# A minibinder on the strands of a CheW-like domain

The surface this binder covered was built mostly from β-strands, with a hydrophobic patch bordered by charged and polar side chains. It belonged to a CheW-like domain-containing protein from Myxococcia. Every structure and outcome we discuss here was computed, and none was measured in an assay.

The target sequence was: METSEARKEWLTFFLAGEEYAVAIEQVREILKAPDITEVPRAPAHVLGVIMVRGEVIAILDLRRRLGLPAATPGRQARVLVCDAGDGPRGLLVDAVSNVVRLPPSSVEALPSGIGGPSAEYIAGIGRDRDRLFILLDLAAVLRDAAPGRPVEAR

The starting binder, 89 residues long, was: MSKAERLFEKLKEVFEEDEELKKALEKTAEEIGINLEESDDEDEFEKIKEVYKEMAGSDVFQYALDKAKELDEEGLTGESQLEFLRFIN

The predicted pose of the binder on its target:
């Protein structure tokens, strides 16, 4: 019986010419990429911070975390404000694309040993007709990017 | 009316009032074989959703979204855009 299984919703976006996705329920909002304030001695994968309604949010360099070539953000760049469980974090992406609904059967796990160091950030590969999506494990992506406290000045 | 529905309606206004955006919408509809002019209200709604899905991710559509958010008196946000994308898909 081909009973419709619960489809998970993914927000897709572009990064270095490839289409990626994150679970939409982990995304709080989409912002135009603002001028990011660099933080001295921040971890290499942290681009800086932005202020959103009085909250300081660290912006992660997803390209660096995934081992992708660096690039200057274009006009279409956006920040995905995501819930990390212990506070919001932003992901800078090249452009937001769409929402897709994928049944679990359309998601293949990344085979062991594939993907190199970036494999720990990938939840799988999603397929929708002739499109492929690299599905991110946000819990893994956001690990080690603890939110800054408003009073973390030393 | 939900924030997604408000954004949808504001987009219709933007695409109707800007000739370049109107042409882009009509071009996309033609490319995917959708006739917007011969529909009742329910069919038009679904057809427009299909055209927006095709345009999503394009520079033109992002421009129209930004313009629609500027025109809303209640202040549509990045949360509204997220809800809108879920709404049309």
């Amino acid at each position: 019986m081909e009973t419709s299984e619960a489809r998970k919703e993914w927000l897709t976006f572009f990064l270095a010419g490839e289409e990626y996705a994150v679970a939409i329920e982990q995304v709080r909002e989409i912002l135009k990429a603002p001028d990011i304030t660099e933080v001295p001695r921040a971890p290499a994968h942290v681009l800086g911070v932005i202020m959103v309604r009085g909250e300081v949010i660290a912006i992660l360099d997803l390209r660096r975390r995934l081992g992708l070539p660096a690039a200057t953000p274009g006009r279409q760049a956006r920040v995905l404000v995501c819930d990390a469980g212990d506070g919001p974090r932003g992901l800078l992406v090249d452009a937001v694309s769409n929402v897709v609904r994928l049944p679990p059967s359309s998601v293949e796990a990344l085979p062991s040993g594939i993907g190199g160091p970036s494999a720990e950030y990938i939840a799988g590969i999603g397929r929708d007709r002739d499109r492929l999506f690299i599905l991110l494990d946000l819990a893994a992506v956001l690990r080690d990017a603890a939110p800054g406290r408003p009073v973390e000045a030393r | 009316m939900s924030k997604a529905e408000r954004l949808f309606e504001k987009l219709k206004e933007v695409f109707e009032e800007d000739e370049e955006l109107k042409k882009a919408l009509e071009k996309t509809a033609e490319e995917i074989g959708i006739n917007l002019e011969e529909s009742d209200d329910e069919d038009e709604f679904e057809k427009i959703k299909e055209v927006y899905k095709e345009m999503a991710g394009s520079d033109v559509f992002q421009y129209a979204l930004d313009k629609a958010k500027e025109l809303d008196e209640e202040g549509l946000t990045g949360e509204s855009q997220l809800e809108f994308l879920r709404f049309i898909n």

In the starting model, helix 5 of the binder laid L82 against the target's L11, I24, V27 and I30. Helix 4 faced target K32, Q76 and R78, and helix 3 reached target N98. A script chose the substitutions, all in the binder, and each candidate was built on and compared with the best design so far, which we call the baseline.

## Helices 3 and 4, facing target N98 and Q76

The first candidate carried A56K, replacing a helix 3 alanine that rested against target N98. Predicted affinity decreased sharply, and the starting design remained the baseline. No reliable bound arrangement emerged, so we could only infer that a long, charged lysine fitted poorly where a methyl group had been.

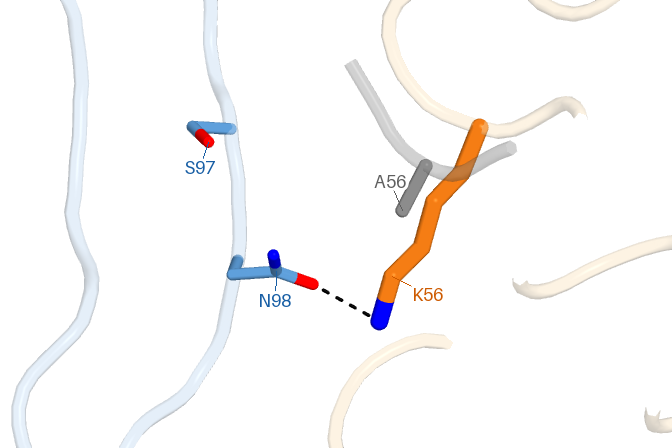
A56K near target S97 and N98, with the old side chain in gray, the new one in orange and target residues in blue. Dashes in these pictures mark polar contacts in a single prediction; a bond that most other predictions lack is treated as absent in the text.

Next came E44L, D59E and E79A together. Binder E44 had no lasting contact with the target, D59 leaned on target Q76, and E79 grazed target R28 and E29. Predicted affinity increased, and this became the baseline. The new residues had essentially the same contacts as the old, which left the gain unexplained and no single substitution to credit.

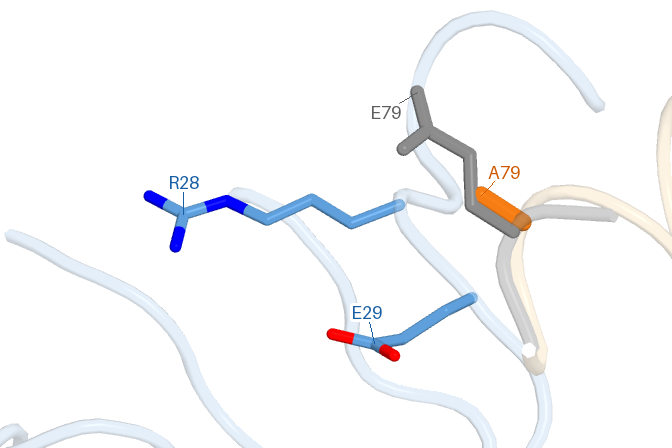
E79A beside target R28 and E29.

Q62H then replaced a helix 4 glutamine lying against target Q76 and R78. Predicted affinity was about unchanged, so the baseline stayed. Histidine kept both neighbors and added a hydrogen bond to the backbone of target V96. A new hydrogen bond can cost as much in lost hydration as it returns, which may have happened here.

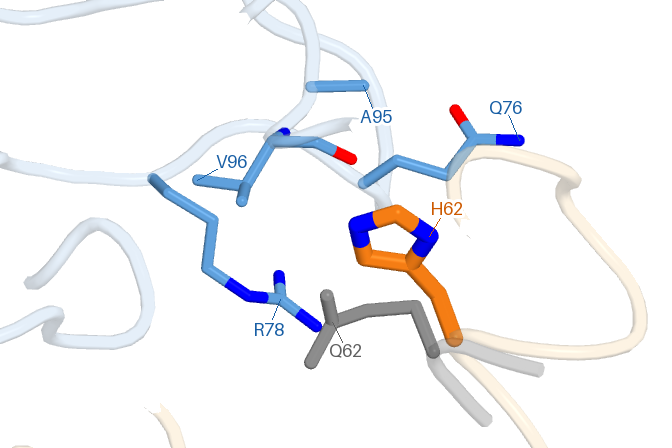
Q62H among target Q76, R78, A95 and V96.

## The salt bridges and the hydrophobic patch

Another candidate combined K53N, D66R and R86M. Binder K53 had a backbone hydrogen bond with target N98, while D66 touched target K32 and formed a salt bridge with R78. Binder R86 paired with target E9, lay against I24 and V99, and had a backbone hydrogen bond with R101.

The result was a large decrease in predicted affinity, and the set was dropped. The binder could not be placed with confidence. Putting arginine opposite positive target residues while removing the charge that paired with E9 was a plausible cause, though neither change was tested alone.

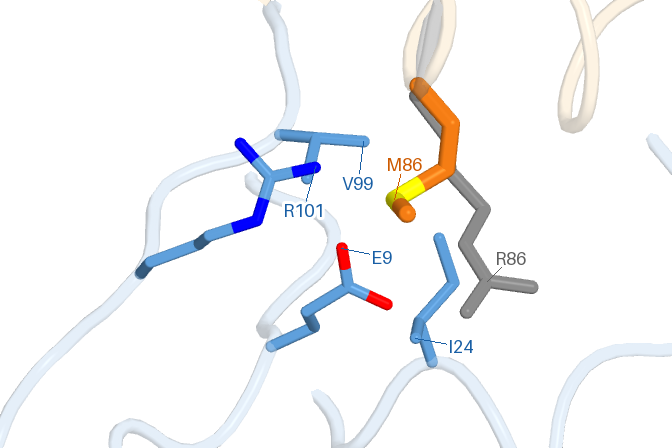
R86M overlaid on the baseline pose, with target E9, I24, V99 and R101.

D66N, A79I and L82Q followed. Binder D66 engaged target K32 and R78, A79 skimmed target R28 and E29, and L82 nestled among target L11, I24 and the stretch from V27 to I30. Predicted affinity decreased steeply, and the baseline held. There was no dependable complex to inspect, but a polar glutamine probably suited the hydrophobic patch poorly, and a neutral asparagine could not have kept the salt bridge.

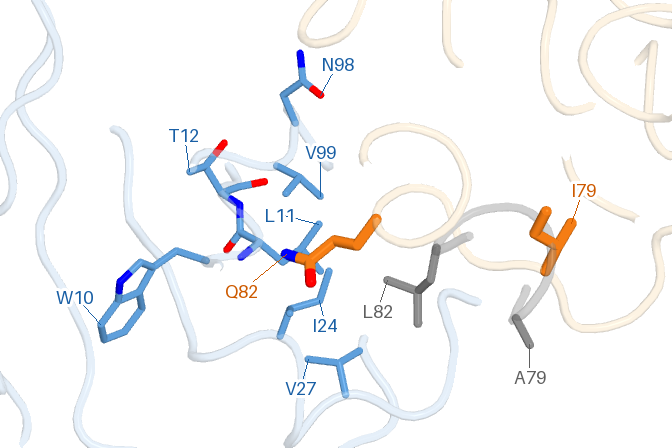
L82Q and A79I overlaid on the baseline pose, with target W10, L11, T12, I24, V27, N98 and V99.

The next candidate made D18N, in a loop with no regular target partner, along with E59D and A79E. Binder E59 had rested on target Q76, and A79 had brushed target R28 and E29. Predicted affinity decreased, and the candidate was set aside.

The shorter D59 scarcely reached Q76, E79 pressed against the like-charged E29, and binder R86 lost its backbone hydrogen bond with target R101. Shorter reach or repulsion could have contributed in this combination, but their effects could not be separated.

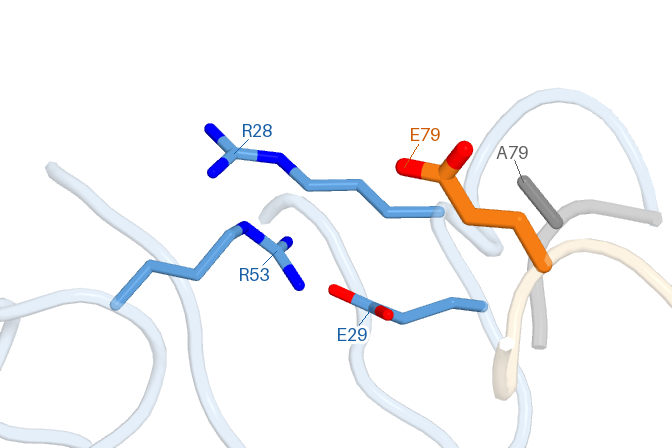
A79E with target R28, E29 and R53.

## Around target V99 and the binder's loops

E59N, Q62G and L85K arrived together. Binder E59 had touched target Q76, Q62 had touched both Q76 and R78, and L85 had sat against target V99. Predicted affinity decreased greatly, and none was kept. The modelling gave no trustworthy placement. Glycine removed a contacting side chain and may have loosened helix 4, while lysine would have brought a charge up to a nonpolar valine.

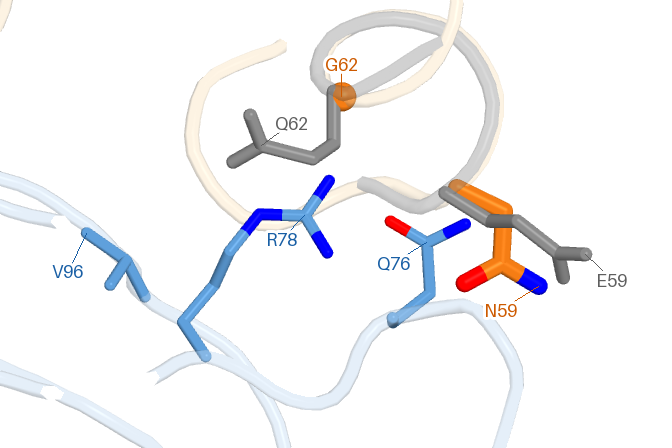
E59N and Q62G overlaid on the baseline pose, with target Q76, R78 and V96.

Then came K53H, A56L and L85E. Binder K53 and A56 had met target N98, through a backbone hydrogen bond and through packing respectively, and L85 had contacted target V99. A large decrease in predicted affinity left the baseline in place. With no convincing bound structure, the likely suspects were crowding at position 56 and a charge at position 85.

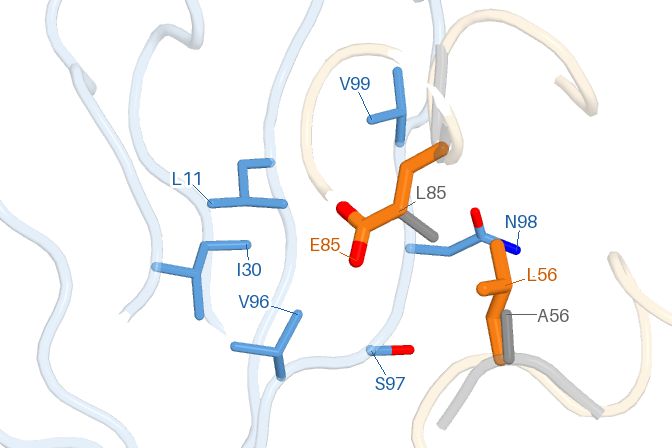
L85E and A56L overlaid on the baseline pose, with target L11, I30, V96, S97, N98 and V99.

E73P changed a binder loop residue that had no persistent contact with the target. Predicted affinity increased, and proline joined the baseline. It made no lasting contact either, so the interface offered no explanation. Proline restricts the backbone, and it may have steadied the loop between helices 4 and 5.

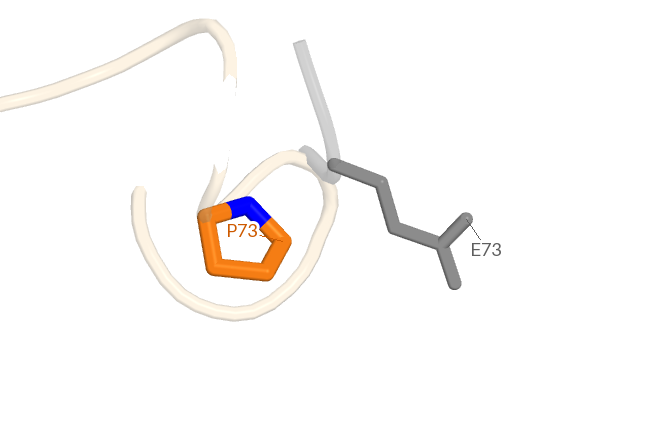
E73P, with the old binder laid onto the new pose and no target residue near enough to draw.

G57K and E59A were tried as a pair. The binder's loop residue G57 had shared a backbone-to-backbone hydrogen bond with target S97, and E59 had lain against target Q76. Predicted affinity decreased markedly, and both were discarded. K57 touched S97 without that bond and came near the positive target R131, while A59 hardly reached Q76. The lost bond, the repulsion and the thinner packing could each have mattered.

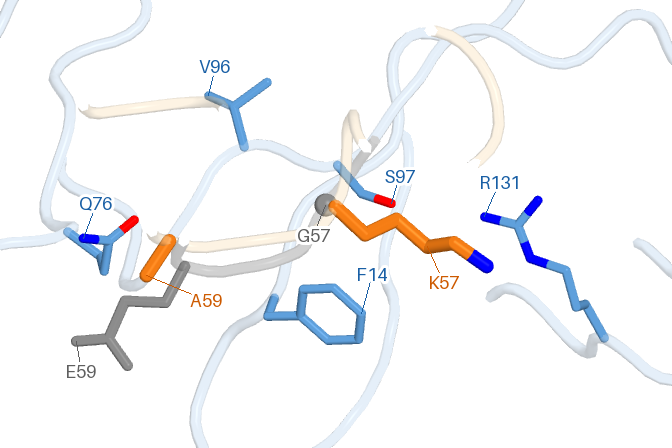
G57K and E59A with target F14, Q76, V96, S97 and R131.

## Helix 3 beside target N98

A56D revisited the binder alanine that sat against target N98. Predicted affinity decreased, so alanine stayed. Aspartate still touched N98, but binder K53 lost its hydrogen bond there. Binder Q62 also left target Q76, and L82 traded target L11 for R28. These scattered changes suggested that a larger side chain had nudged the whole binder, consistent with the lysine and leucine candidates at this position.

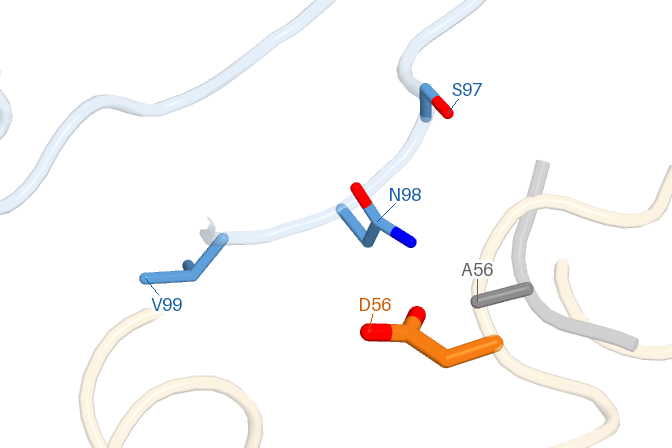
A56D beside target S97, N98 and V99.

K53R exchanged one positive residue for another, where the binder had a backbone hydrogen bond with target N98. Predicted affinity held roughly steady, and lysine was retained. R53 only brushed N98, while binder L82 gained contact with target R28. The hydrogen bond was perhaps dispensable, or its loss was offset.

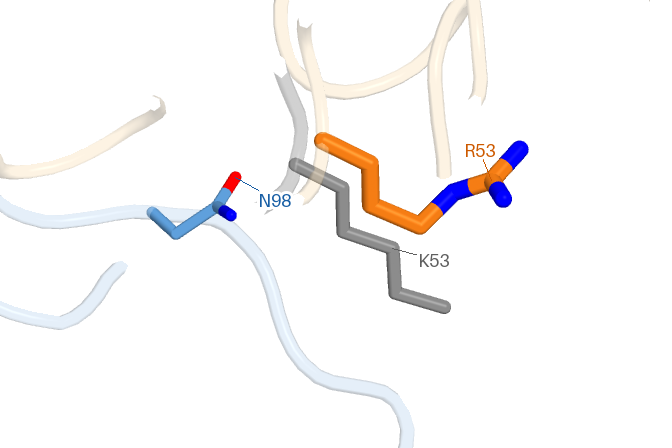
K53R next to target N98.

## Helices 4 and 5, along target I30 and V96

One candidate combined Q62K, P73E and G78K. Binder Q62 had lain against target Q76 and R78, P73 had no regular partner, and binder G78 had a backbone-to-backbone hydrogen bond with target I30. Predicted affinity decreased sharply, and the baseline stood.

No credible complex was obtained. K62 may have been repelled by target R78, and a side chain at binder position 78 may have blocked the close approach of the backbones. The candidate also gave up the proline that had helped on its own.

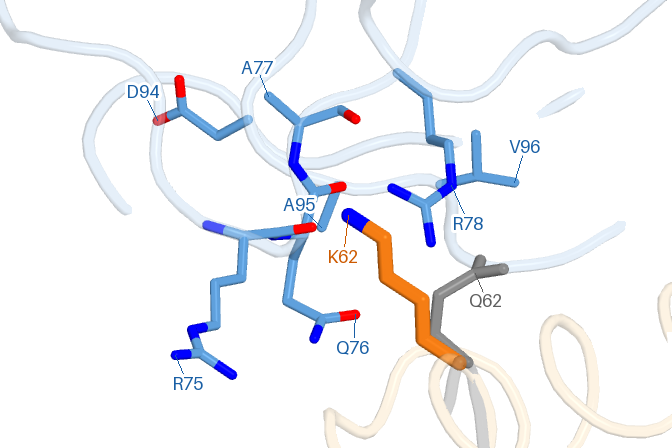
Q62K overlaid on the baseline pose, with target R75, Q76, A77, R78, D94, A95 and V96.

Q62H then appeared with A79E. The binder's glutamine had contacted target Q76 and R78, and its alanine had lightly touched target R28, E29 and I30. Predicted affinity increased, and both substitutions entered the baseline.

H62 fitted against target Q76, R78, A95 and V96 and hydrogen-bonded to the V96 backbone. E79 only grazed R28 and E29, and binder A56 came away from target N98. The broader histidine packing was a tempting explanation, but Q62H alone had been neutral on an earlier baseline without P73. The gain therefore belonged to the pair in this background.

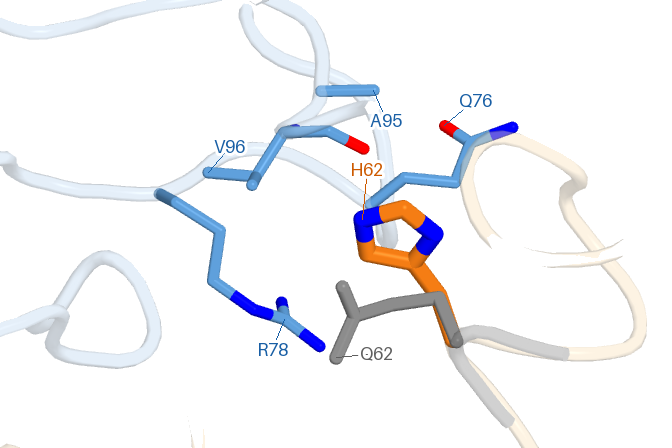
Q62H with target Q76, R78, A95 and V96.

H62Y replaced that histidine, which lay among target Q76, R78, A95 and V96. There was a large decrease in predicted affinity, and histidine was kept. Tyrosine touched V96 and hydrogen-bonded to the backbones of target V96 and S97, and binder G57 regained its bond with S97. Contact with Q76, R78 and A95 disappeared, however. The longer ring system apparently fitted this spot less well, and extra hydrogen bonds did not compensate.

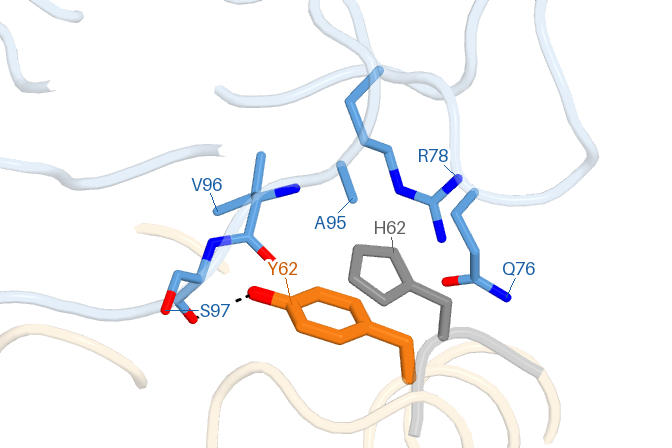
H62Y with target Q76, R78, A95, V96 and S97.

E79Q, Q81D and L85F all fell on helix 5. Binder E79 had skimmed target R28 and E29, Q81 had rested on target I30, and L85 had lightly touched target L11, I30 and V96 through V99. Predicted affinity decreased substantially, leaving the baseline unchanged.

Q79 and D81 kept their predecessors' contacts, while F85 pressed on target I30 and V96. The ring may have been too bulky, or aspartate may have been costly beside a nonpolar isoleucine. The contacts did not settle the matter.

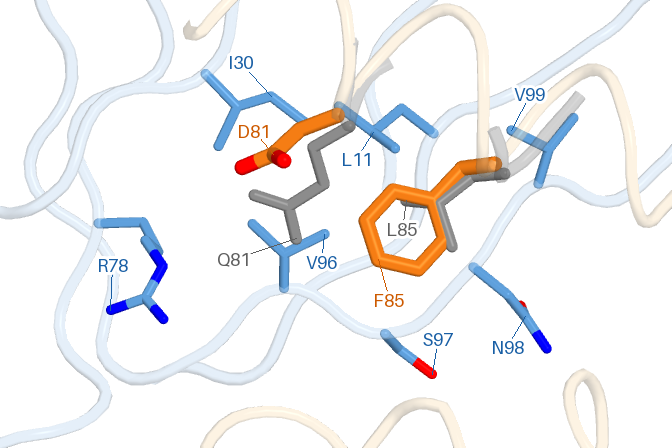
L85F and Q81D with target L11, I30, R78, V96, S97, N98 and V99.

K69A shortened a helix 4 lysine that only just reached target I30. Predicted affinity decreased steeply, so lysine remained. Alanine had no stable target contact. Although binder A56 returned to target N98, H62 lost target R78, and D66 lost both its packing and its salt bridge with target K32. The lysine seemed to help position its helix 4 neighbors, despite touching so little itself.

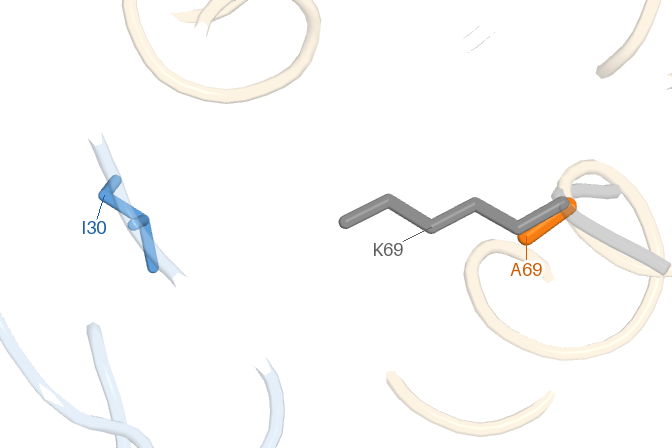
K69A near target I30.

D18N, E59D and P73E were also combined. Of the old binder residues, only E59 had a consistent partner, target Q76. Predicted affinity decreased greatly, and the candidate was not carried forward. Its position on the target was uncertain. Shortening residue 59 and removing the proline were both plausible causes given the earlier candidates, though D18N could not be excluded.

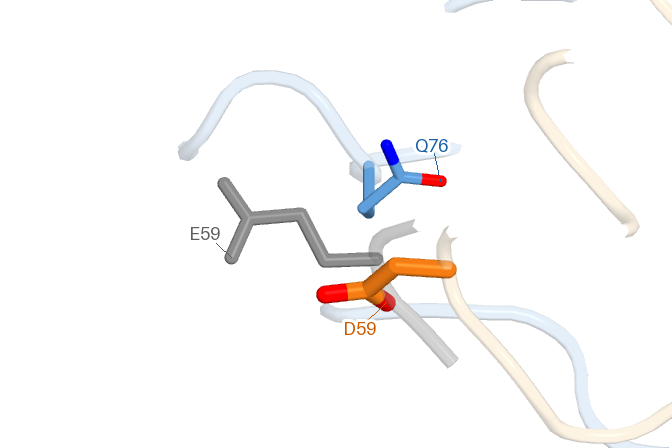
E59D overlaid on the baseline pose, beside target Q76.

## The interface as a whole

The best design was the baseline established by Q62H with A79E, and it showed a large increase in predicted affinity over the start, with a confidently modelled interface. It carried E44L, D59E, Q62H and E73P, since position 79 had returned to its original glutamate.

Its sequence was: MSKAERLFEKLKEVFEEDEELKKALEKTAEEIGINLEESDDEDLFEKIKEVYKEMAGSEVFHYALDKAKELDPEGLTGESQLEFLRFIN

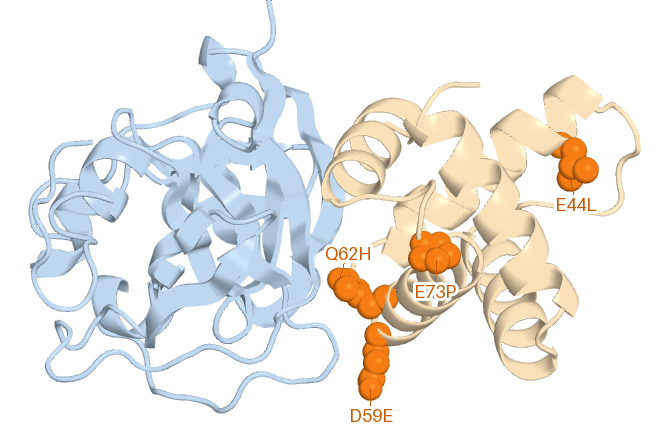
The whole final complex, with the target in pale blue, the binder in pale orange and side chains that differ from the start as orange spheres.

So what did this target want from a binder? On helix 5, the predictions favored keeping hydrophobic L82 against target L11, I24, V27 and I30, and positive R86 opposite target E9. They also favored glycine at 78 and glutamine at 81 beside target I30, and leucine at 85. These preferences came from grouped substitutions, so each remained an inference. Binder N89 contacted target N98, V99 and R101 but was never varied.

On helix 4, the favored design set acidic D66 against target K32 and R78, reached target Q76 with E59, and fitted H62 against target A95 and V96. Binder K69 and the loop residue P73 each mattered despite little or no direct contact. On helix 3, position 56 did best as a small alanine, while 53 accepted lysine or arginine.

The predictions went against candidates that enlarged residue 56, replaced the glycine at 57 or 78, or put tyrosine at 62. They also disfavored those that brought positive charge toward the target's lysine and arginines, or placed polar or charged side chains at 82 and 85, over its hydrophobic surface.